Side-chain swaps in a minibinder against a YCII-related protein

The target was a bacterial YCII-related domain-containing protein.

Target sequence: MILYSAYFKTVNKALDEEIRQAHLDYIYKLMDDGVIVAKGPFTDHSGGLIIYKASDFEEASGYVMQDPVCLHGSRTVEIKEWKSSLEV

Starting binder sequence: SEQARIEAGLDYLSREMGEVAERALARLRALSDPAEIAALIKELKAEVREEAERKGAKLLAELRSRGLRVSREEVMRKVRRLIWQFEDAAARFQ

Structure prediction before any mutation:
Amino acid sequence: MILYSAYFKTVNKALDEEIRQAHLDYIYKLMDDGVIVAKGPFTDHSGGLIIYKASDFEEASGYVMQDPVCLHGSRTVEIKEWKSSLEV
Amino acid sequence: SEQARIEAGLDYLSREMGEVAERALARLRALSDPAEIAALIKELKAEVREEAERKGAKLLAELRSRGLRVSREEVMRKVRRLIWQFEDAAARFQ
Repeated sequence: MILYSAYFKTVNKALDEEIRQAHLDYIYKLMDDGVIVAKGPFTDHSGGLIIYKASDFEEASGYVMQDPVCLHGSRTVEIKEWKSSLEV
Repeated sequence: SEQARIEAGLDYLSREMGEVAERALARLRALSDPAEIAALIKELKAEVREEAERKGAKLLAELRSRGLRVSREEVMRKVRRLIWQFEDAAARFQ
């Protein structure tokens, strides 16, 4: 199925820590809604990966850009449409 | 409405798992040795997962016994989120 990957890179660690709970609360709401299907930090602590269900790239971008880490600029993000073997 | 009653059940599950999570986090706060913390986190992840799955299955059965048309996937989505929420909280100890 078509999914959307968001590759996050932390660029302001102090700010990212300050808003961590706000970021997690946003993520949990999207998980409850069935929008986020997988998430996790990279083990080198450089950032993380989140996988979204969306009807198109514009909708996925909307979910990503509303994240507090994007709104406040603690992370940069690269979004890719991903033709996945997953069925979620 | 039917959906409002289903959401109330899911909110109740969230509150119960919040209490389970707080008891687990209190055990982590009692430790200072990084190796002991890491070992306990591994145990607590398994315990929290088991409890969330048990409570989720119980909730699903209870809602269906009341005639509510709730999907297993809707309940399991909440269960998975509650497990990950605990894991995010526990990660602060490492």

Every structure and binding effect described here was computed, not measured.

The first candidate combined p.Lys78Gln, p.Arg81Met and p.Trp84Phe in the binder's third helix, and was predicted to be very unfavorable for binding. In the starting binder, our working design, Lys78 and Arg81 formed salt bridges with the target's Asp32, while Trp84 lay against target Met31, Ala38 and Lys39. With both charges gone and the ring smaller, the binder could not be placed reliably.

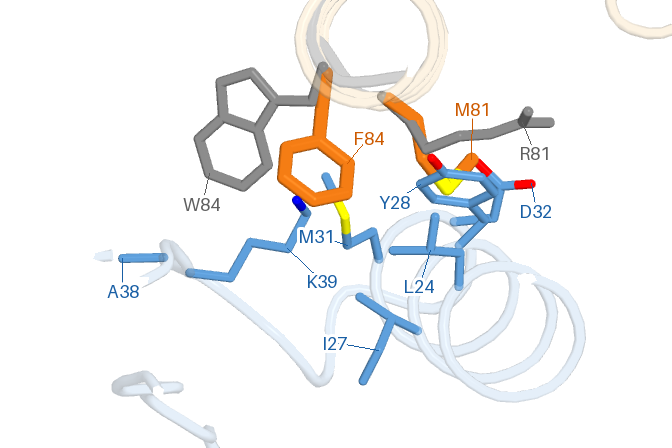
Swaps p.Trp84Phe and p.Arg81Met on the earlier pose, with old side chains gray, new ones orange and target residues, including Met31 and Asp32, blue. In every panel, a dashed line is a polar contact in that particular model; a bond that most other predictions lack is treated as absent in the text.

The next swap, p.Arg66Lys, seemed to do nothing to predicted binding and was not kept. This second-helix position stayed positive, and neither side chain steadily touched the target.

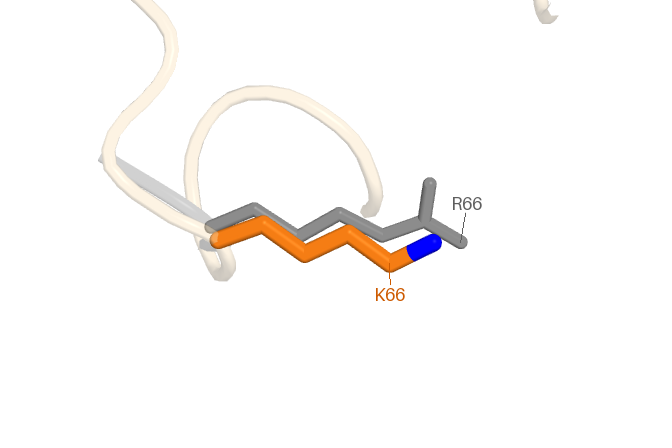
The p.Arg66Lys swap, with no target residue nearby.

With p.Gln85Met, the binder likely ranked below the working design in predicted binding. Both side chains rested on the target's Tyr28, but the binder's Arg81 lost its contact with target Met31. Perhaps a polar amide suited this spot better than a greasy chain.

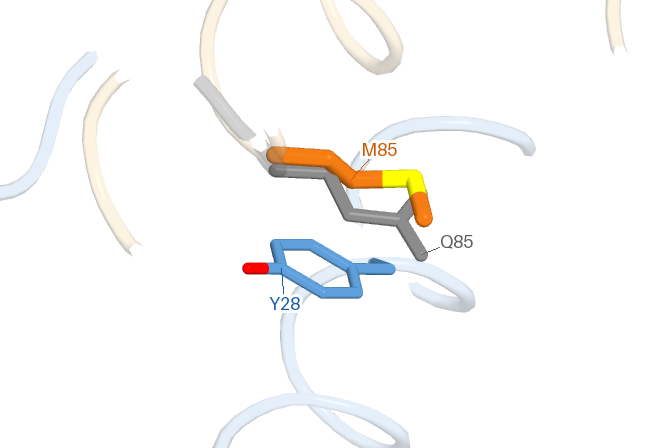
The p.Gln85Met swap beside target Tyr28.

Our calculations indicated that p.Lys78Arg, p.Gln85Glu and p.Arg92Asp together disfavored complex formation. The binder's Arg92 had paired with target Glu17 while sitting near the like-charged Arg20, and Asp92 paired with that arginine instead. Glu85 still lay on target Tyr28, but Arg78 only grazed target Asp32, and Arg81 again left target Met31. The losses may have outweighed the new pairing.

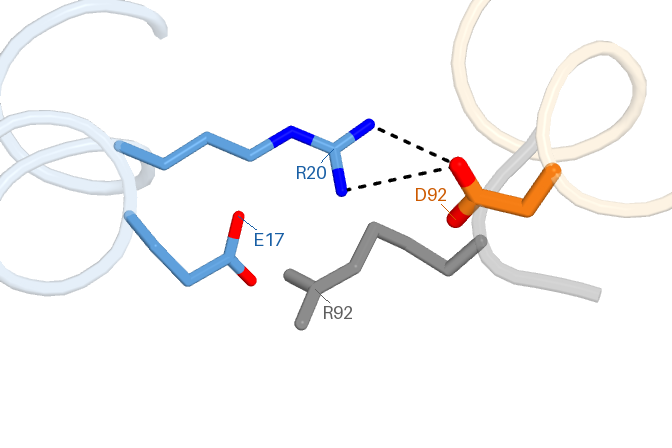
The p.Arg92Asp swap with target Glu17 and Arg20.

Against the working design, p.Leu10Lys, p.Lys78Arg and p.Arg92His were predicted to give a poorer binder. Position 10, in the first helix, had no lasting target contact, and this time Arg78 kept the bridge to target Asp32. His92 hydrogen-bonded to target Arg20, but the bridge to target Glu17 disappeared, as did Arg81's contact with target Met31. Either loss could have mattered.

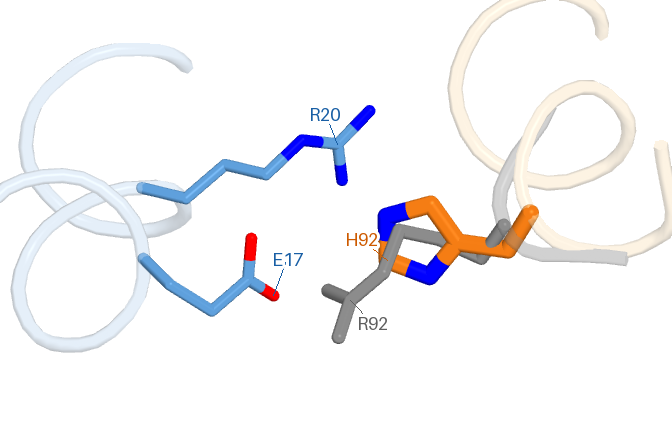
The p.Arg92His swap with target Glu17 and Arg20.

On its own, p.Arg81Leu hurt modelled binding. Like arginine, leucine leaned on the target's Tyr28, Met31 and Asp32, but it could not form the salt bridge with Asp32. That suggested that the charge at this position mattered beyond the packing.

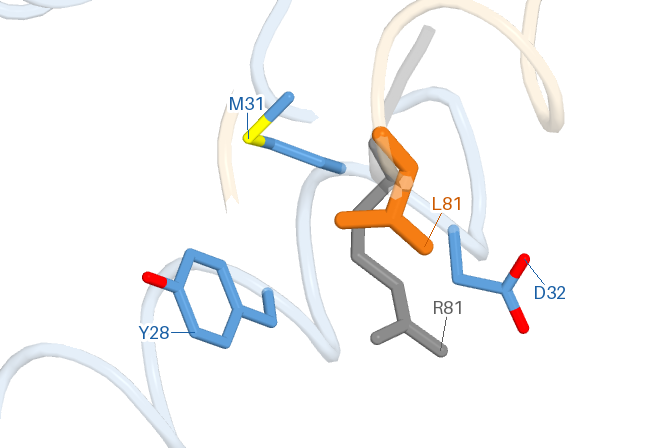
The p.Arg81Leu swap among target Tyr28, Met31 and Asp32.

The candidate with p.Arg77His, p.Arg81Glu and p.Gln85Asn was computed to be strongly unfavorable for binding. The binder's Arg77 had hydrogen-bonded to the backbone of target Asp32, and Gln85 had touched target Tyr28. No trustworthy arrangement emerged for the replacements. Repulsion between Glu81 and the target's Asp32 was a plausible cause, though it was not tested alone.

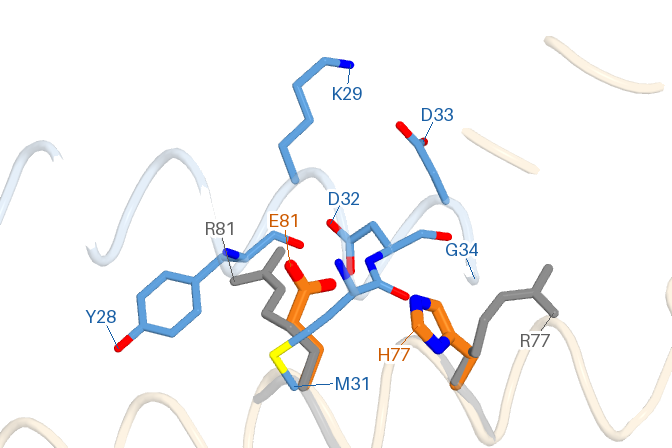
Swaps p.Arg77His and p.Arg81Glu on the earlier pose, near target Tyr28, Met31 and Asp32.

Together, p.Arg81Lys, p.Asp88Leu and p.Arg92Gln seemed to hurt predicted binding badly, leaving the binder's position uncertain. Its Asp88 had formed a salt bridge with target Lys39, hydrogen-bonded with target Tyr28 and Arg20, and nestled against target Leu24. A leucine side chain could offer packing but no polar bonds, although the two lost arginines might also have contributed.

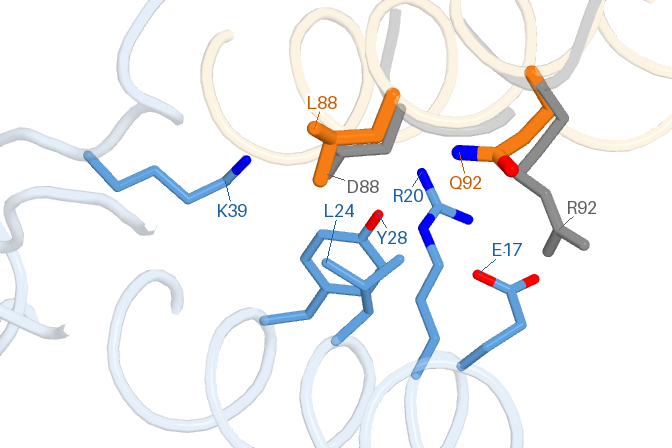
Swaps p.Asp88Leu and p.Arg92Gln on the earlier pose, near target Glu17, Arg20, Tyr28 and Lys39.

With p.Lys78Asn, p.Trp84Leu and p.Asp88Val, the candidate likely fell far below the working design in predicted binding. No dependable complex was found. The swaps removed charged partners for the target's Asp32 and Lys39 along with the broad ring over its Met31, so several anchors probably failed at once.

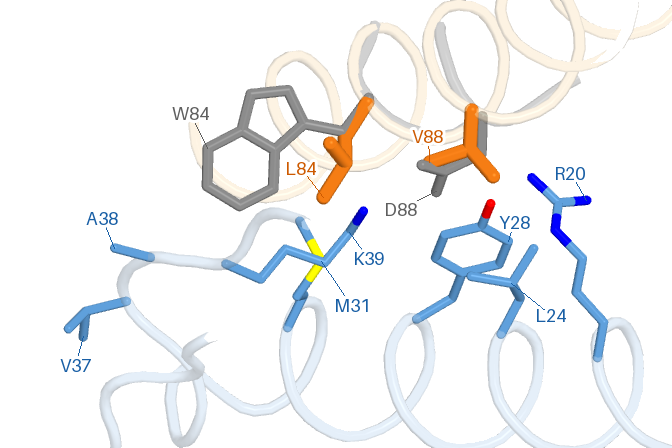
Swaps p.Asp88Val and p.Trp84Leu on the earlier pose, near target Tyr28, Met31 and Lys39.

Our calculations indicated that p.Arg81Ile, p.Trp84Tyr and p.Asp88Glu strongly disfavored complex formation, and the new contacts could not be trusted. Position 84 stayed aromatic and 88 stayed acidic, so exact shape and reach may have mattered. However, isoleucine also removed a charge facing target Asp32.

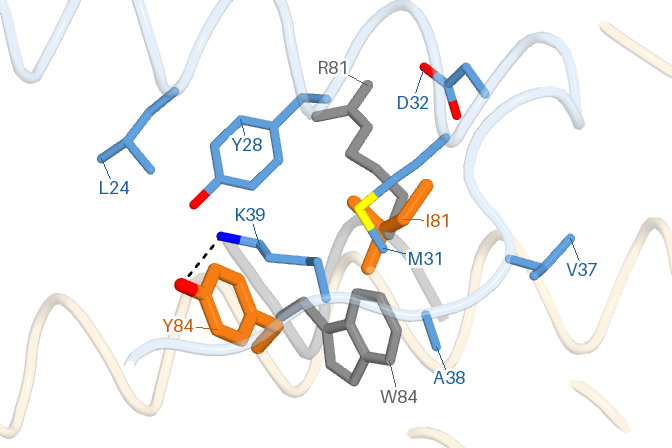
Swaps p.Arg81Ile and p.Trp84Tyr with target Tyr28, Met31, Asp32 and Lys39.

Against the working design, still the starting sequence, p.Tyr12Glu, p.Glu87Ala and p.Ala89Asp were predicted to give a better binder. Position 12 lay in the first helix and the others in the third. None held a steady target contact before or after, so the contacts did not explain the gain. This candidate became the working design.

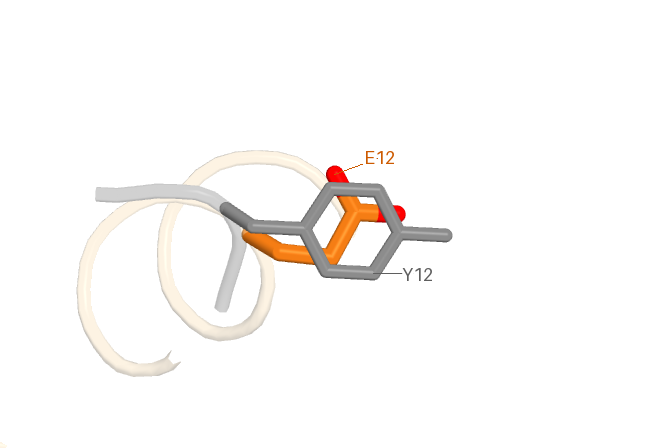
The p.Tyr12Glu swap, with no target residue nearby.

The p.Asp88Pro swap severely hurt computed binding and left no convincing bound arrangement. Proline could not replace aspartate's salt bridge to target Lys39 or its hydrogen bond to target Tyr28. Lacking a backbone amide hydrogen, it may also have distorted the third helix.

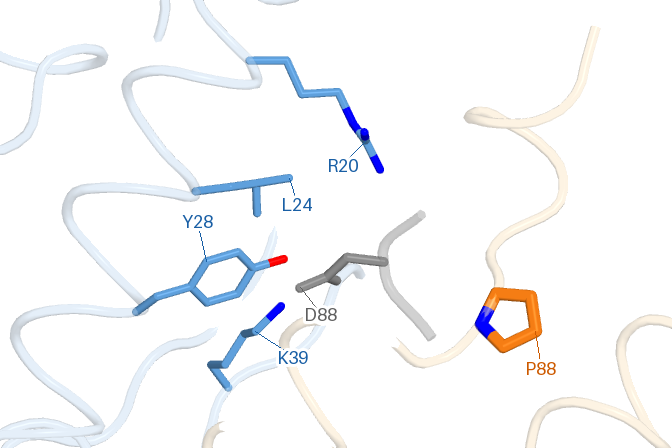
The p.Asp88Pro swap on the earlier pose, near target Arg20, Leu24, Tyr28 and Lys39.

The combination of p.Trp84Phe, p.Gln85Val and p.Arg92Trp was predicted to be highly unfavorable for binding. In the working design, Trp84 covered target Met31 and Val37 through Lys39, Gln85 met target Tyr28, and Arg92 lay along target Arg20. The candidate had no clear placement. A smaller ring, a valine ill suited to helices and added bulk at 92 were all possible reasons.

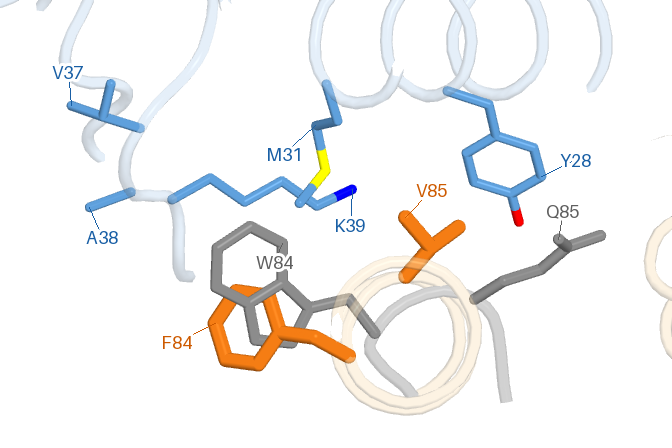
Swaps p.Trp84Phe and p.Gln85Val with target Tyr28, Met31, Val37 and Lys39.

The swaps p.Arg77Asn, p.Arg81Tyr and p.Arg92Ser seemed to do great harm to modelled binding. The first two arginines had engaged target Asp32, and the third had rested on target Arg20. Changing both ends of the binding surface may have unsettled it, but the resulting complex was too uncertain to say.

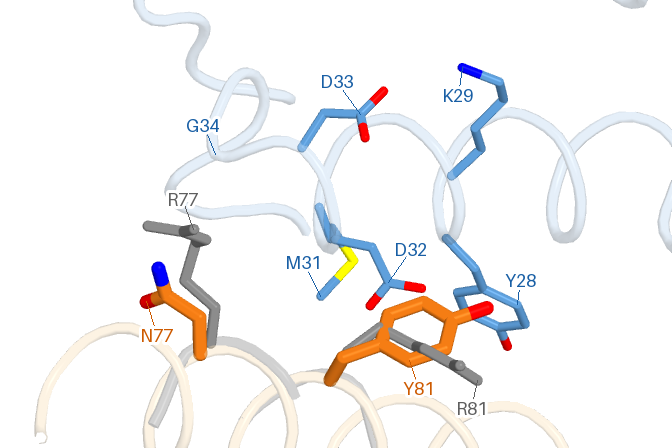
Swaps p.Arg81Tyr and p.Arg77Asn on the earlier pose, near target Tyr28, Asp32 and Gly34.

With p.Glu2Gln, p.Leu10Lys and p.Ser14Ala, the binder likely ranked above the working design in predicted binding, and all three were carried forward. These first-helix positions had no persistent target contacts, old or new, to explain the result. Alanine might have steadied the helix, but that remained a guess.

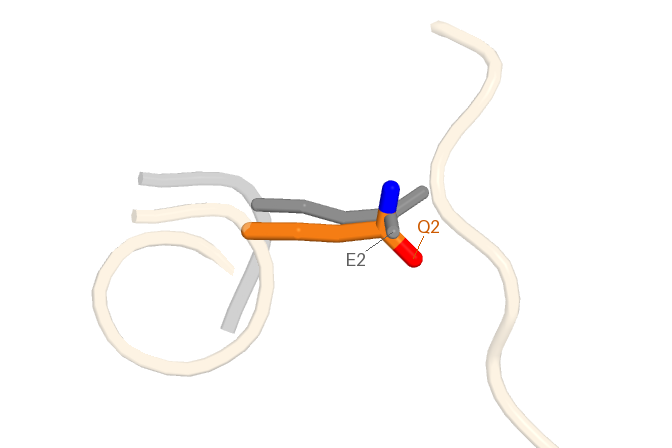
The p.Glu2Gln swap, with no target residue nearby.

Our calculations indicated that p.Arg77Glu favored complex formation, and it was kept. Arg77 had been lying against target Met31, Asp32 and Gly34. Glutamate touched that aspartate despite their like charges, and the binder shifted. Its Arg80 gained a salt bridge to target Asp32 as Lys78 lost one, and Arg81 gave up its packing against target Met31 and Asp32. Trp84 gained packing and a backbone hydrogen bond with target Tyr28. The benefit probably came from this new seating.

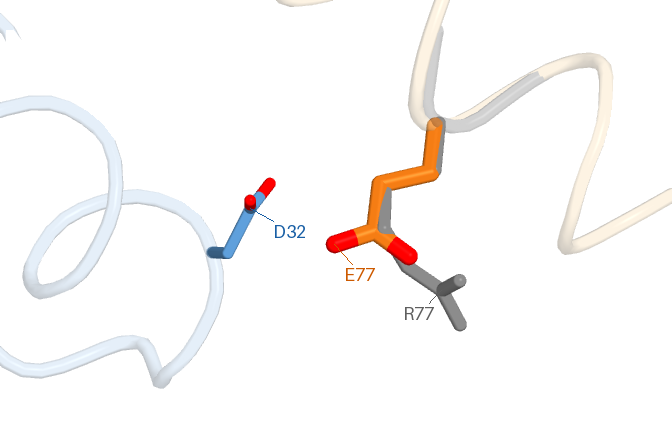
The p.Arg77Glu swap beside target Asp32, with the old binder laid onto the new pose.

That candidate was the best overall, predicted to bind far better than the start and with a confidently modelled interface. It carried p.Glu2Gln, p.Leu10Lys, p.Tyr12Glu, p.Ser14Ala, p.Arg77Glu, p.Glu87Ala and p.Ala89Asp.

Final binder sequence: SQQARIEAGKDELAREMGEVAERALARLRALSDPAEIAALIKELKAEVREEAERKGAKLLAELRSRGLRVSREEVMEKVRRLIWQFADDAARFQ

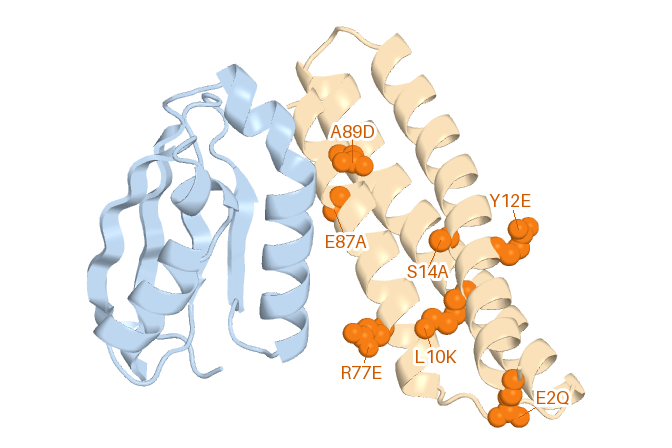
The final complex, with the target pale blue, the binder pale orange and side chains that differ from the start as orange spheres.

So what did this target want? The predictions favored a third helix that offered positive charges, Arg80 and Arg81, to target Asp32, and a large aromatic, Trp84, to target Tyr28 and Met31. They favored glutamine at 85, which finally hydrogen-bonded with target Gln21 and Tyr28, and a short acid, Asp88, for target Tyr28 and Lys39. In the final model, the binder's Asp89 had also come to pair with target Arg20, and Arg92 paired with target Glu17.

The predictions argued against leucine at binder position 81, methionine at 85 and proline at 88. Replacing Trp84 or Arg92 also went with poorer predicted binding, though neither was changed alone. At 77 they preferred glutamate to arginine even beside a target acid, so a charge there was best judged by how the whole helix settled.